The target is glycerophosphodiester phosphodiesterase from the TACK group.

Target sequence: MVFVIGHRGAKAYEPENTLRSLARALTFGVDAVEVDVRACKDGALVVIHDETVDRTTNGKGKVKDLTLNQLKRLDAGMGEKIPLLSEVLDFVKGKSMLLIEIKEKGIEDRVVKEVIDRDMLGDVVFISFYHTSIAKVKDLAPKSKTGIIFTCEPVDPADLAVKAKAEVLLPSYMTLTEHVVKKAHEKGLMVYTWVLNKPEEIIAALELGVDGFASDKPDLAVKYAKKQRTLLTW

Starting nanobody, numbered sequentially along the chain: DVQLQASGGGSVQAGGSLRLSCVASQNFNSKSEWGWYRQVPGSQRERVALIVWEFTSSAGSVEGRFTISRDNAKNSIYLQMNNLKPEDSAVYYCRANDRGPYWGQGTQVTVSS

The predicted pose of the binder on its target:
Amino acid sequence: MVFVIGHRGAKAYEPENTLRSLARALTFGVDAVEVDVRACKDGALVVIHDETVDRTTNGKGKVKDLTLNQLKRLDAGMGEKIPLLSEVLDFVKGKSMLLIEIKEKGIEDRVVKEVIDRDMLGDVVFISFYHTSIAKVKDLAPKSKTGIIFTCEPVDPADLAVKAKAEVLLPSYMTLTEHVVKKAHEKGLMVYTWVLNKPEEIIAALELGVDGFASDKPDLAVKYAKKQRTLLTW
Amino acid sequence: DVQLQASGGGSVQAGGSLRLSCVASQNFNSKSEWGWYRQVPGSQRERVALIVWEFTSSAGSVEGRFTISRDNAKNSIYLQMNNLKPEDSAVYYCRANDRGPYWGQGTQVTVSS
Repeated sequence: MVFVIGHRGAKAYEPENTLRSLARALTFGVDAVEVDVRACKDGALVVIHDETVDRTTNGKGKVKDLTLNQLKRLDAGMGEKIPLLSEVLDFVKGKSMLLIEIKEKGIEDRVVKEVIDRDMLGDVVFISFYHTSIAKVKDLAPKSKTGIIFTCEPVDPADLAVKAKAEVLLPSYMTLTEHVVKKAHEKGLMVYTWVLNKPEEIIAALELGVDGFASDKPDLAVKYAKKQRTLLTW
Repeated sequence: DVQLQASGGGSVQAGGSLRLSCVASQNFNSKSEWGWYRQVPGSQRERVALIVWEFTSSAGSVEGRFTISRDNAKNSIYLQMNNLKPEDSAVYYCRANDRGPYWGQGTQVTVSS
């Protein structure tokens, strides 16, 4: 079964990383949605991809320099507010799996606590470009499911995940190879690639044997993941 | 203790229409997830329609024929079923999810040829 992930919700159709975007992705039948987490000035965990608010809101400035109150005044698109991680967790609970991308070091314990406090450890995958953050998440919560994100072509891709105690490799599609998938599977690890927005990309990744992928267009993703599944035997 | 009450099932000739209703005993968040599911004896329960916030979807087998809607003031959802076919005969269940799932009792829909 190929795992379909709505990237920042349904980024192609709704304001990314908003409850609206997550709701849209859920109606397309994704297996999971993915969000990005940072801390603001007063330490609150907020859902936003960039270090600044400039690209996705009507405001300007670094997330770390703005208080939660200042962030909540901003329009994140179509009248949406920048969510708290807690609001996202409460929203998706019982509806979908959630991939939480940790975008900065030093917030791992707070992210894990929010998930544990909601009894959602079995419903979440913690992911990051900071492989040391992923190792820290596993130390804080040994039963957590975790993944390492990368854009390089590692000589030993499975070893990167094993050393971080992660279960999932998340290579960029631009550097995804049959070698990455083969090495991951030899160690019982999963591969979720990103971001696939075209039918030809989805088909190619499925032929390489990925276990899942993230898309900005989760309707397209579900359509082709189901279509490819009916054409393949396993 | 939340209760969902499904109603509106019955017998109808092929090509006909029915409207199912589902009412919750307490108010849910206006962005909550609701759905309609159906089950034929010997089969798994399948989802036929979903609403989350203002967004809707329906299963391919009923696309263009079934429409889910929500009335937040009445704490209710509906399933408008048009151009019914014998293969639509099933027990229909509503489901609501607001921090955990709740299921309604089934309502029988029987479509005769």

All structures and binding effects here are computed rather than measured, and could be mistaken.

## Candidate 1

With V52I and W53R in CDR2, the binder is predicted to rank above the starting design. Ile52 keeps valine's contacts with target Ala23, Leu26 and Thr27 and also reaches Phe91. Arg53 gives up tryptophan's contact with target Leu19 but forms a salt bridge with Glu80, which may outweigh its proximity to the positive Arg20. Either mutation could be responsible, and the pair becomes the working design.

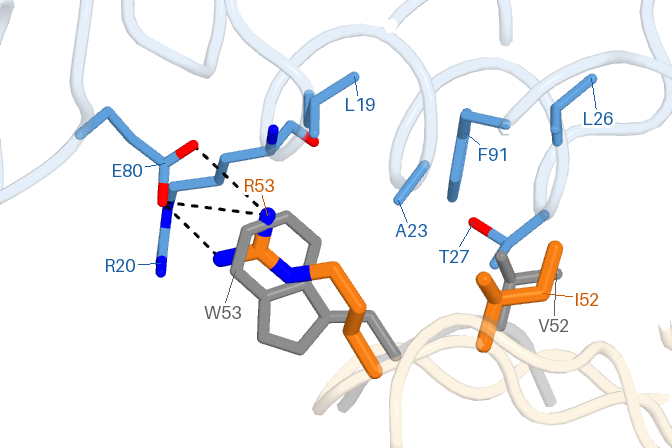
V52I and W53R near Arg20, Ala23, Glu80 and Phe91, with old side chains gray, new ones orange and target residues blue. Each close-up shows one of several predicted models, with close polar atoms joined by dashes; the text counts only contacts that most of the models share.

## Candidate 2

For the L50Q and R53A variant, predicted binding is far weaker than the working design's. Gln50 only grazes target Thr27, where leucine rested, and Ala53 cannot reach Glu80. The binder shifts position, plausibly through these losses, and both mutations are dropped.

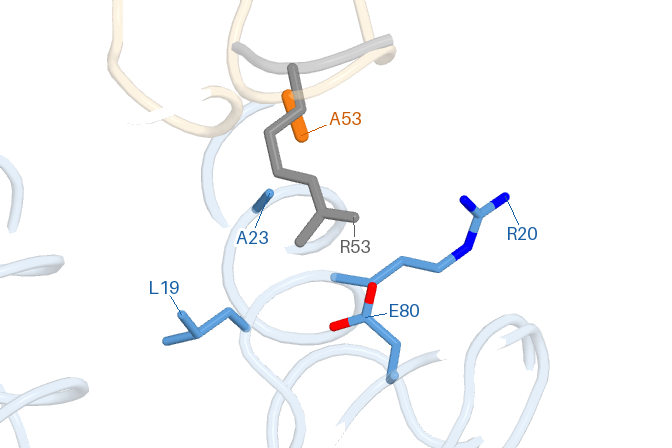
R53A beside target Arg20, Ala23 and Glu80.

## Candidate 3

L50Y with I52L is predicted to bind far more loosely than the working design. No reliable placement emerges. Tyrosine may crowd target Thr27, or leucine's different branching may fit poorly against Ala23, Leu26 and Phe91. Neither is kept.

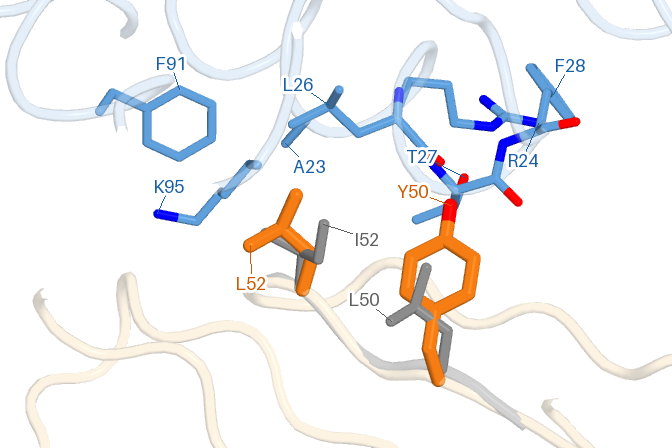
L50Y and I52L laid onto the earlier pose, near target Leu26, Thr27 and Phe91.

## Candidate 4

With R53G and S57D, the binder is expected to rank far below the working design. Its position is uncertain. Glycine cannot bridge to target Glu80, and aspartate puts a charge where serine hydrogen-bonded to the Thr27 backbone. Both are discarded.

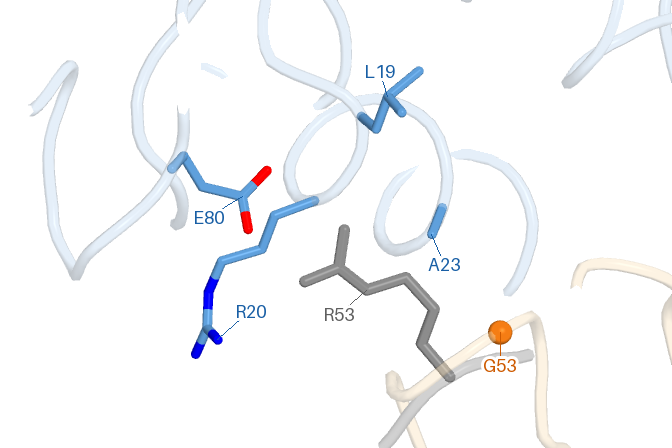
R53G beside target Arg20 and Glu80.

## Candidate 5

For S32D in CDR1 with S57G in CDR2, predicted binding is stronger than the working design's. Position 32 has no stable target contact before or after, and Gly57 loses serine's hydrogen bond to target Thr27. Elsewhere, binder Arg95 gains a hydrogen bond to the target's Gly94 backbone, while binder Lys31 leaves Phe91. The direct contacts do not explain the gain, though the loops may settle differently. This becomes the working design.

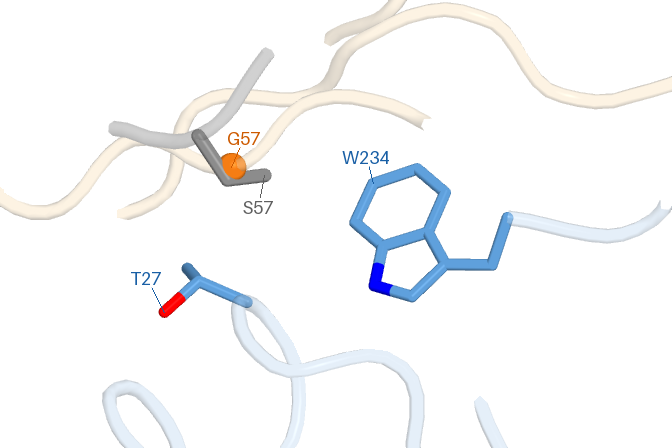
S57G near target Thr27 and Trp234.

## Candidate 6

The combination G57S, S58Y and R95I is predicted to bind more loosely than the working design. Ser57 recovers its hydrogen bond to target Thr27, Tyr58 makes no lasting contact, and binder Arg99 meets Lys93. In CDR3, however, nonpolar Ile95 loses arginine's hydrogen bond to target Gly94, a possible cause of the decline. The set is dropped.

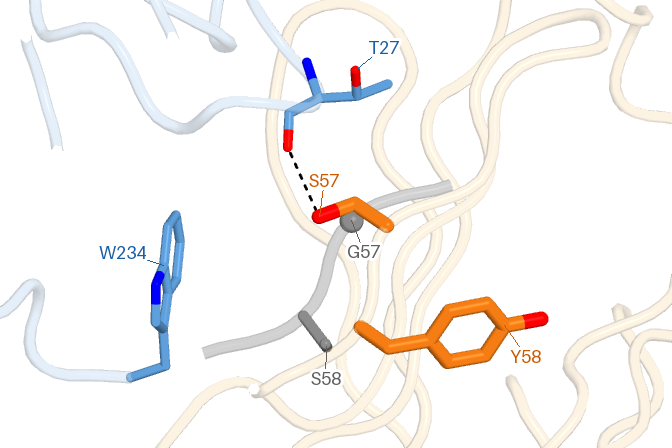
G57S and S58Y near target Thr27 and Trp234.

## Candidate 7

With L50I, E54Q and R95Y, the binder is predicted to rank far below the working design. Ile50 still meets target Thr27 and also touches Trp234. Neutral Gln54 forfeits glutamate's salt bridge with target Arg20, and Tyr95 merely brushes Gly94. These two lost polar links probably outweigh the added packing, and the working design stands.

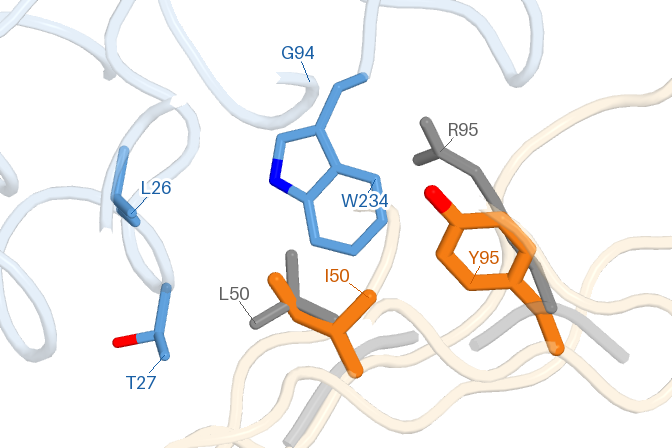
L50I and R95Y near target Thr27, Gly94 and Trp234.

## Candidate 8

For R53Y with F55D, predicted binding is far weaker than the working design's. The model cannot place this variant reliably. Binder Phe55 lies across target Glu14, Arg20, Ala23, Arg24 and Thr27, a surface that a small, charged aspartate is unlikely to cover. Tyrosine also lacks the charge to pair with Glu80. Neither is retained.

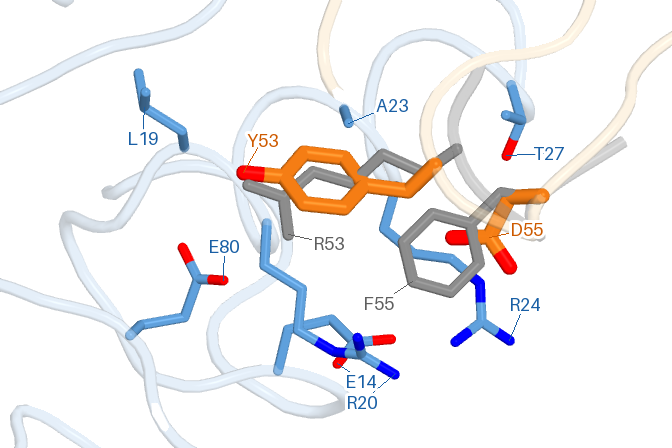
R53Y and F55D near target Glu14, Arg20, Arg24 and Glu80.

## Candidate 9

F28I in CDR1 with T56I in CDR2 is predicted to bind more tightly than the working design. Position 28 has no consistent target contact in either form, and Ile56 only skims target Thr27, as threonine did. The contacts leave the improvement unexplained. Both mutations enter the working design.

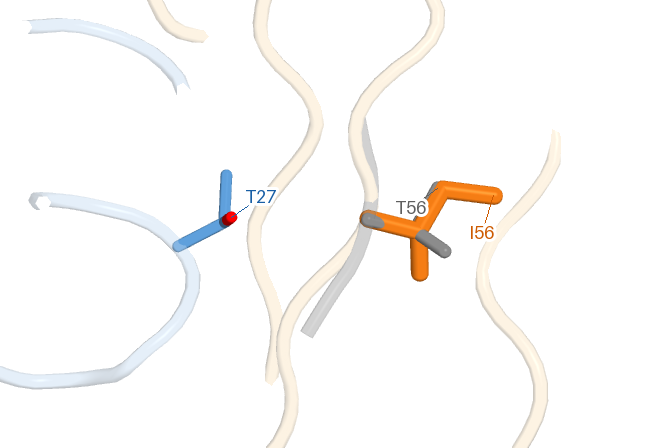
T56I beside target Thr27.

## Candidate 10

With I52W and N97E, the binder is expected to rank far below the working design. No dependable binding geometry is found. Tryptophan may be too large for isoleucine's place among target Ala23, Leu26 and Phe91. Glu97 could in principle pair with target Lys95, which asparagine touches, but the combination shows no benefit and is dropped.

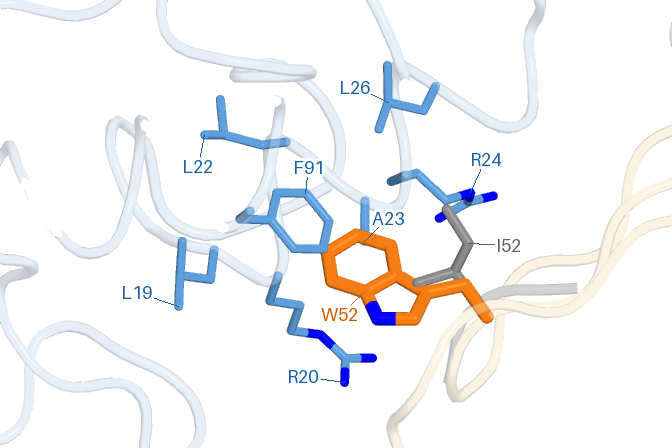
I52W laid onto the earlier pose, near target Ala23, Leu26 and Phe91.

## Candidate 11

For R53K with F55N, predicted binding is far weaker than the working design's. The placement is again unresolved. Lysine keeps the charge but may not reproduce arginine's geometry at target Glu80, while asparagine removes the ring lying over Ala23 and Arg24. The effects cannot be separated, and neither mutation is kept.

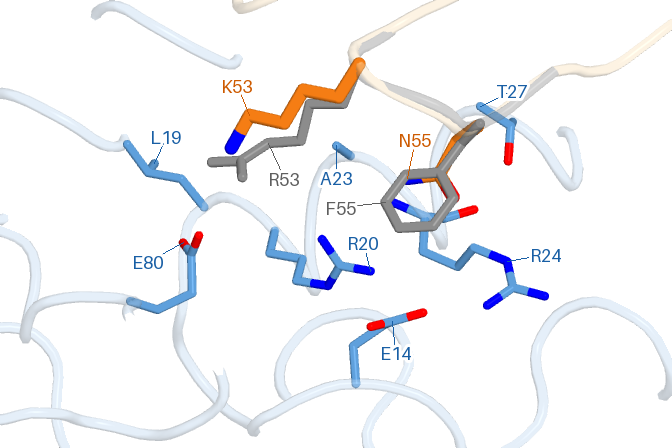
R53K and F55N laid onto the earlier pose, near target Ala23, Arg24 and Glu80.

## Candidate 12

The combination R53L, I56T and N97S is expected to bind far more loosely than the working design. Leu53 loses the salt bridge with target Glu80 and scarcely meets Arg20 or Ala23, suggesting that hydrophobic bulk is a poor substitute. Thr56 remains marginal at target Thr27, and the shorter Ser97 nearly loses Lys95. All are discarded.

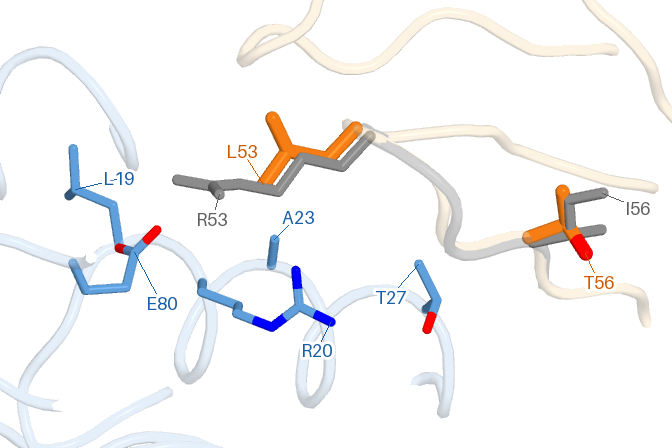
R53L and I56T near target Arg20, Thr27 and Glu80.

## Candidate 13

With E33G, L50K and R53S, the binder is predicted to rank far below the working design. Its orientation is uncertain. Glycine removes the CDR1 side chain resting on target Lys95, lysine brings charge where leucine now meets Thr27 and Trp234, and serine is too short for Glu80. Any could contribute, and none is kept.

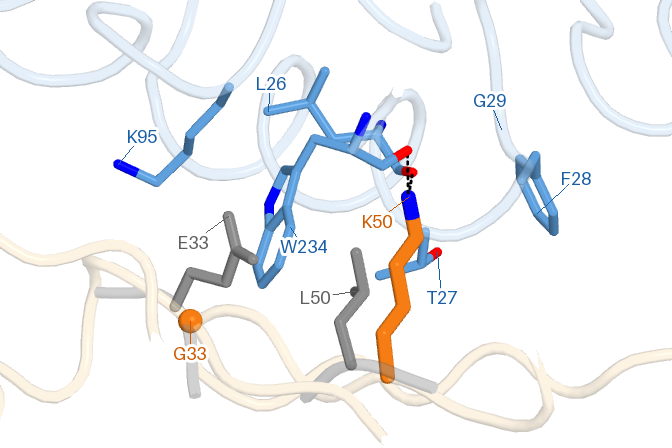
E33G and L50K near target Thr27, Lys95 and Trp234.

## Candidate 14

For N29S, S58Y and N97M together, predicted binding is stronger than the working design's. Met97 rests against target Gly94 as well as Lys95, perhaps because its longer, flexible side chain follows that loop. Ser29 has no persistent target contact, Tyr58 lightly touches Thr27, and binder Arg47 leaves Trp234. S58Y also appeared in the lower-ranked candidate 6, so its own effect is unclear. All three join the working design.

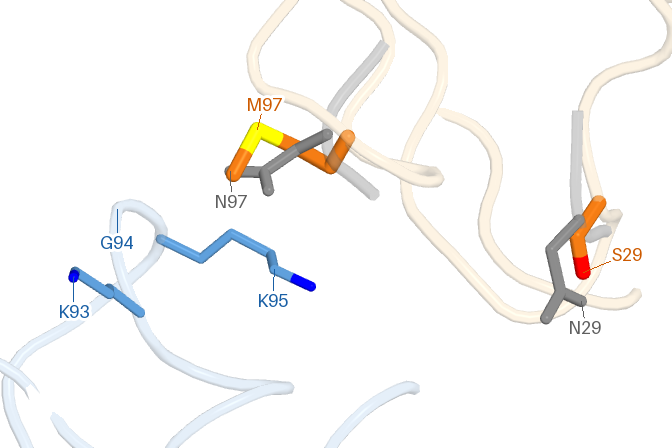
N97M and N29S, with target Lys93, Gly94 and Lys95.

## Candidate 15

R53T with F55H is predicted to bind far more loosely than the working design. The model settles on no clear arrangement. Threonine cannot form the salt bridge with target Glu80, and histidine, although aromatic, is smaller and more polar than the phenylalanine covering Ala23. Both are dropped.

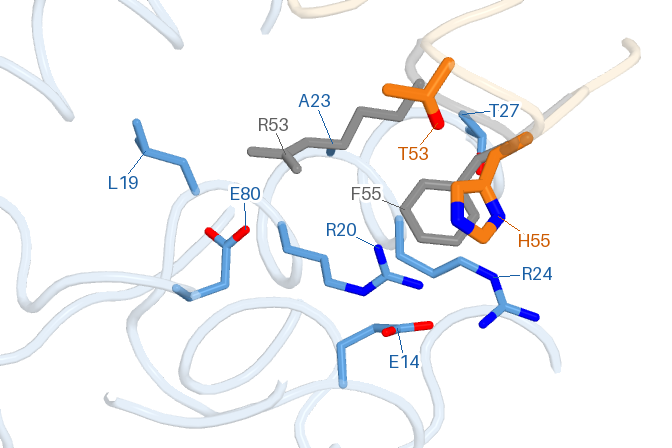
R53T and F55H laid onto the earlier pose, near target Arg20, Ala23 and Glu80.

## Candidate 16

With L50E and F55S, the binder is expected to rank far below the working design. No trustworthy placement results. Both mutations replace hydrophobic side chains around target Thr27 with polar ones, suggesting that retaining Arg53 is not enough without this packing. The working design is unchanged.

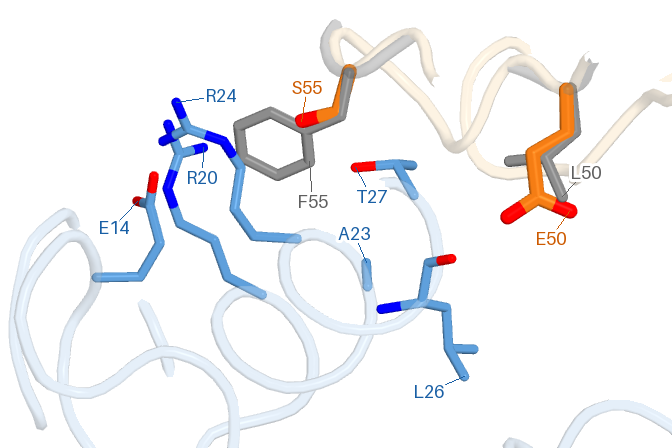
L50E and F55S laid onto the earlier pose, near target Ala23, Arg24 and Thr27.

## Candidate 17

For D32S, R53A and G57S together, predicted binding is far weaker than the working design's. The variant cannot be positioned with confidence. In the working design, Asp32 now rests on target Phe91 and forms a salt bridge with Lys95. The mutations thus remove the charges that pair with both Lys95 and Glu80, which restoring Ser57 apparently cannot offset. None is carried forward.

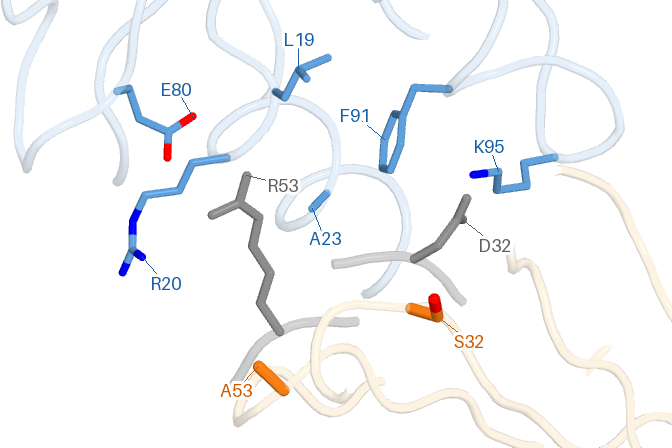
D32S and R53A laid onto the earlier pose, near target Glu80, Phe91 and Lys95.

## Final design and target preferences

Candidate 14 is the best design overall, carrying F28I, N29S, S32D, V52I, W53R, T56I, S57G, S58Y and N97M. It is predicted to bind far better than the start, with a confidently modelled interface.

Final sequence: DVQLQASGGGSVQAGGSLRLSCVASQNISSKDEWGWYRQVPGSQRERVALIIREFIGYAGSVEGRFTISRDNAKNSIYLQMNNLKPEDSAVYYCRAMDRGPYWGQGTQVTVSS

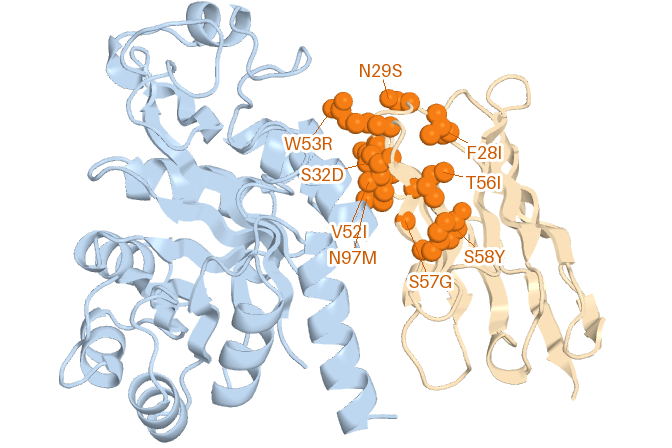
The final complex, with the target pale blue, the binder pale orange and side chains that differ from the start as orange spheres.

The predictions favor a hydrophobic CDR2 face on the target's helical surface: Leu50 on Thr27, Ile52 among Ala23, Leu26 and Phe91, and Phe55 spread across Arg20, Ala23 and Arg24. Around it they favor complementary charges, with binder Arg53 pairing with target Glu80, Glu54 with Arg20, and Asp32 with Lys95. In CDR3, they favor Arg95 as a hydrogen-bond donor to the target's Gly94 backbone, and flexible, nonpolar Met97 against Gly94 and Lys95.

The predictions disfavor combinations that replace Arg53, put polar residues at 50 or 55, enlarge or reshape Ile52, neutralize Glu54 or remove Arg95. The hydrogen bond from Ser57 appears dispensable. Because every candidate combines mutations, these preferences for individual positions remain inferences.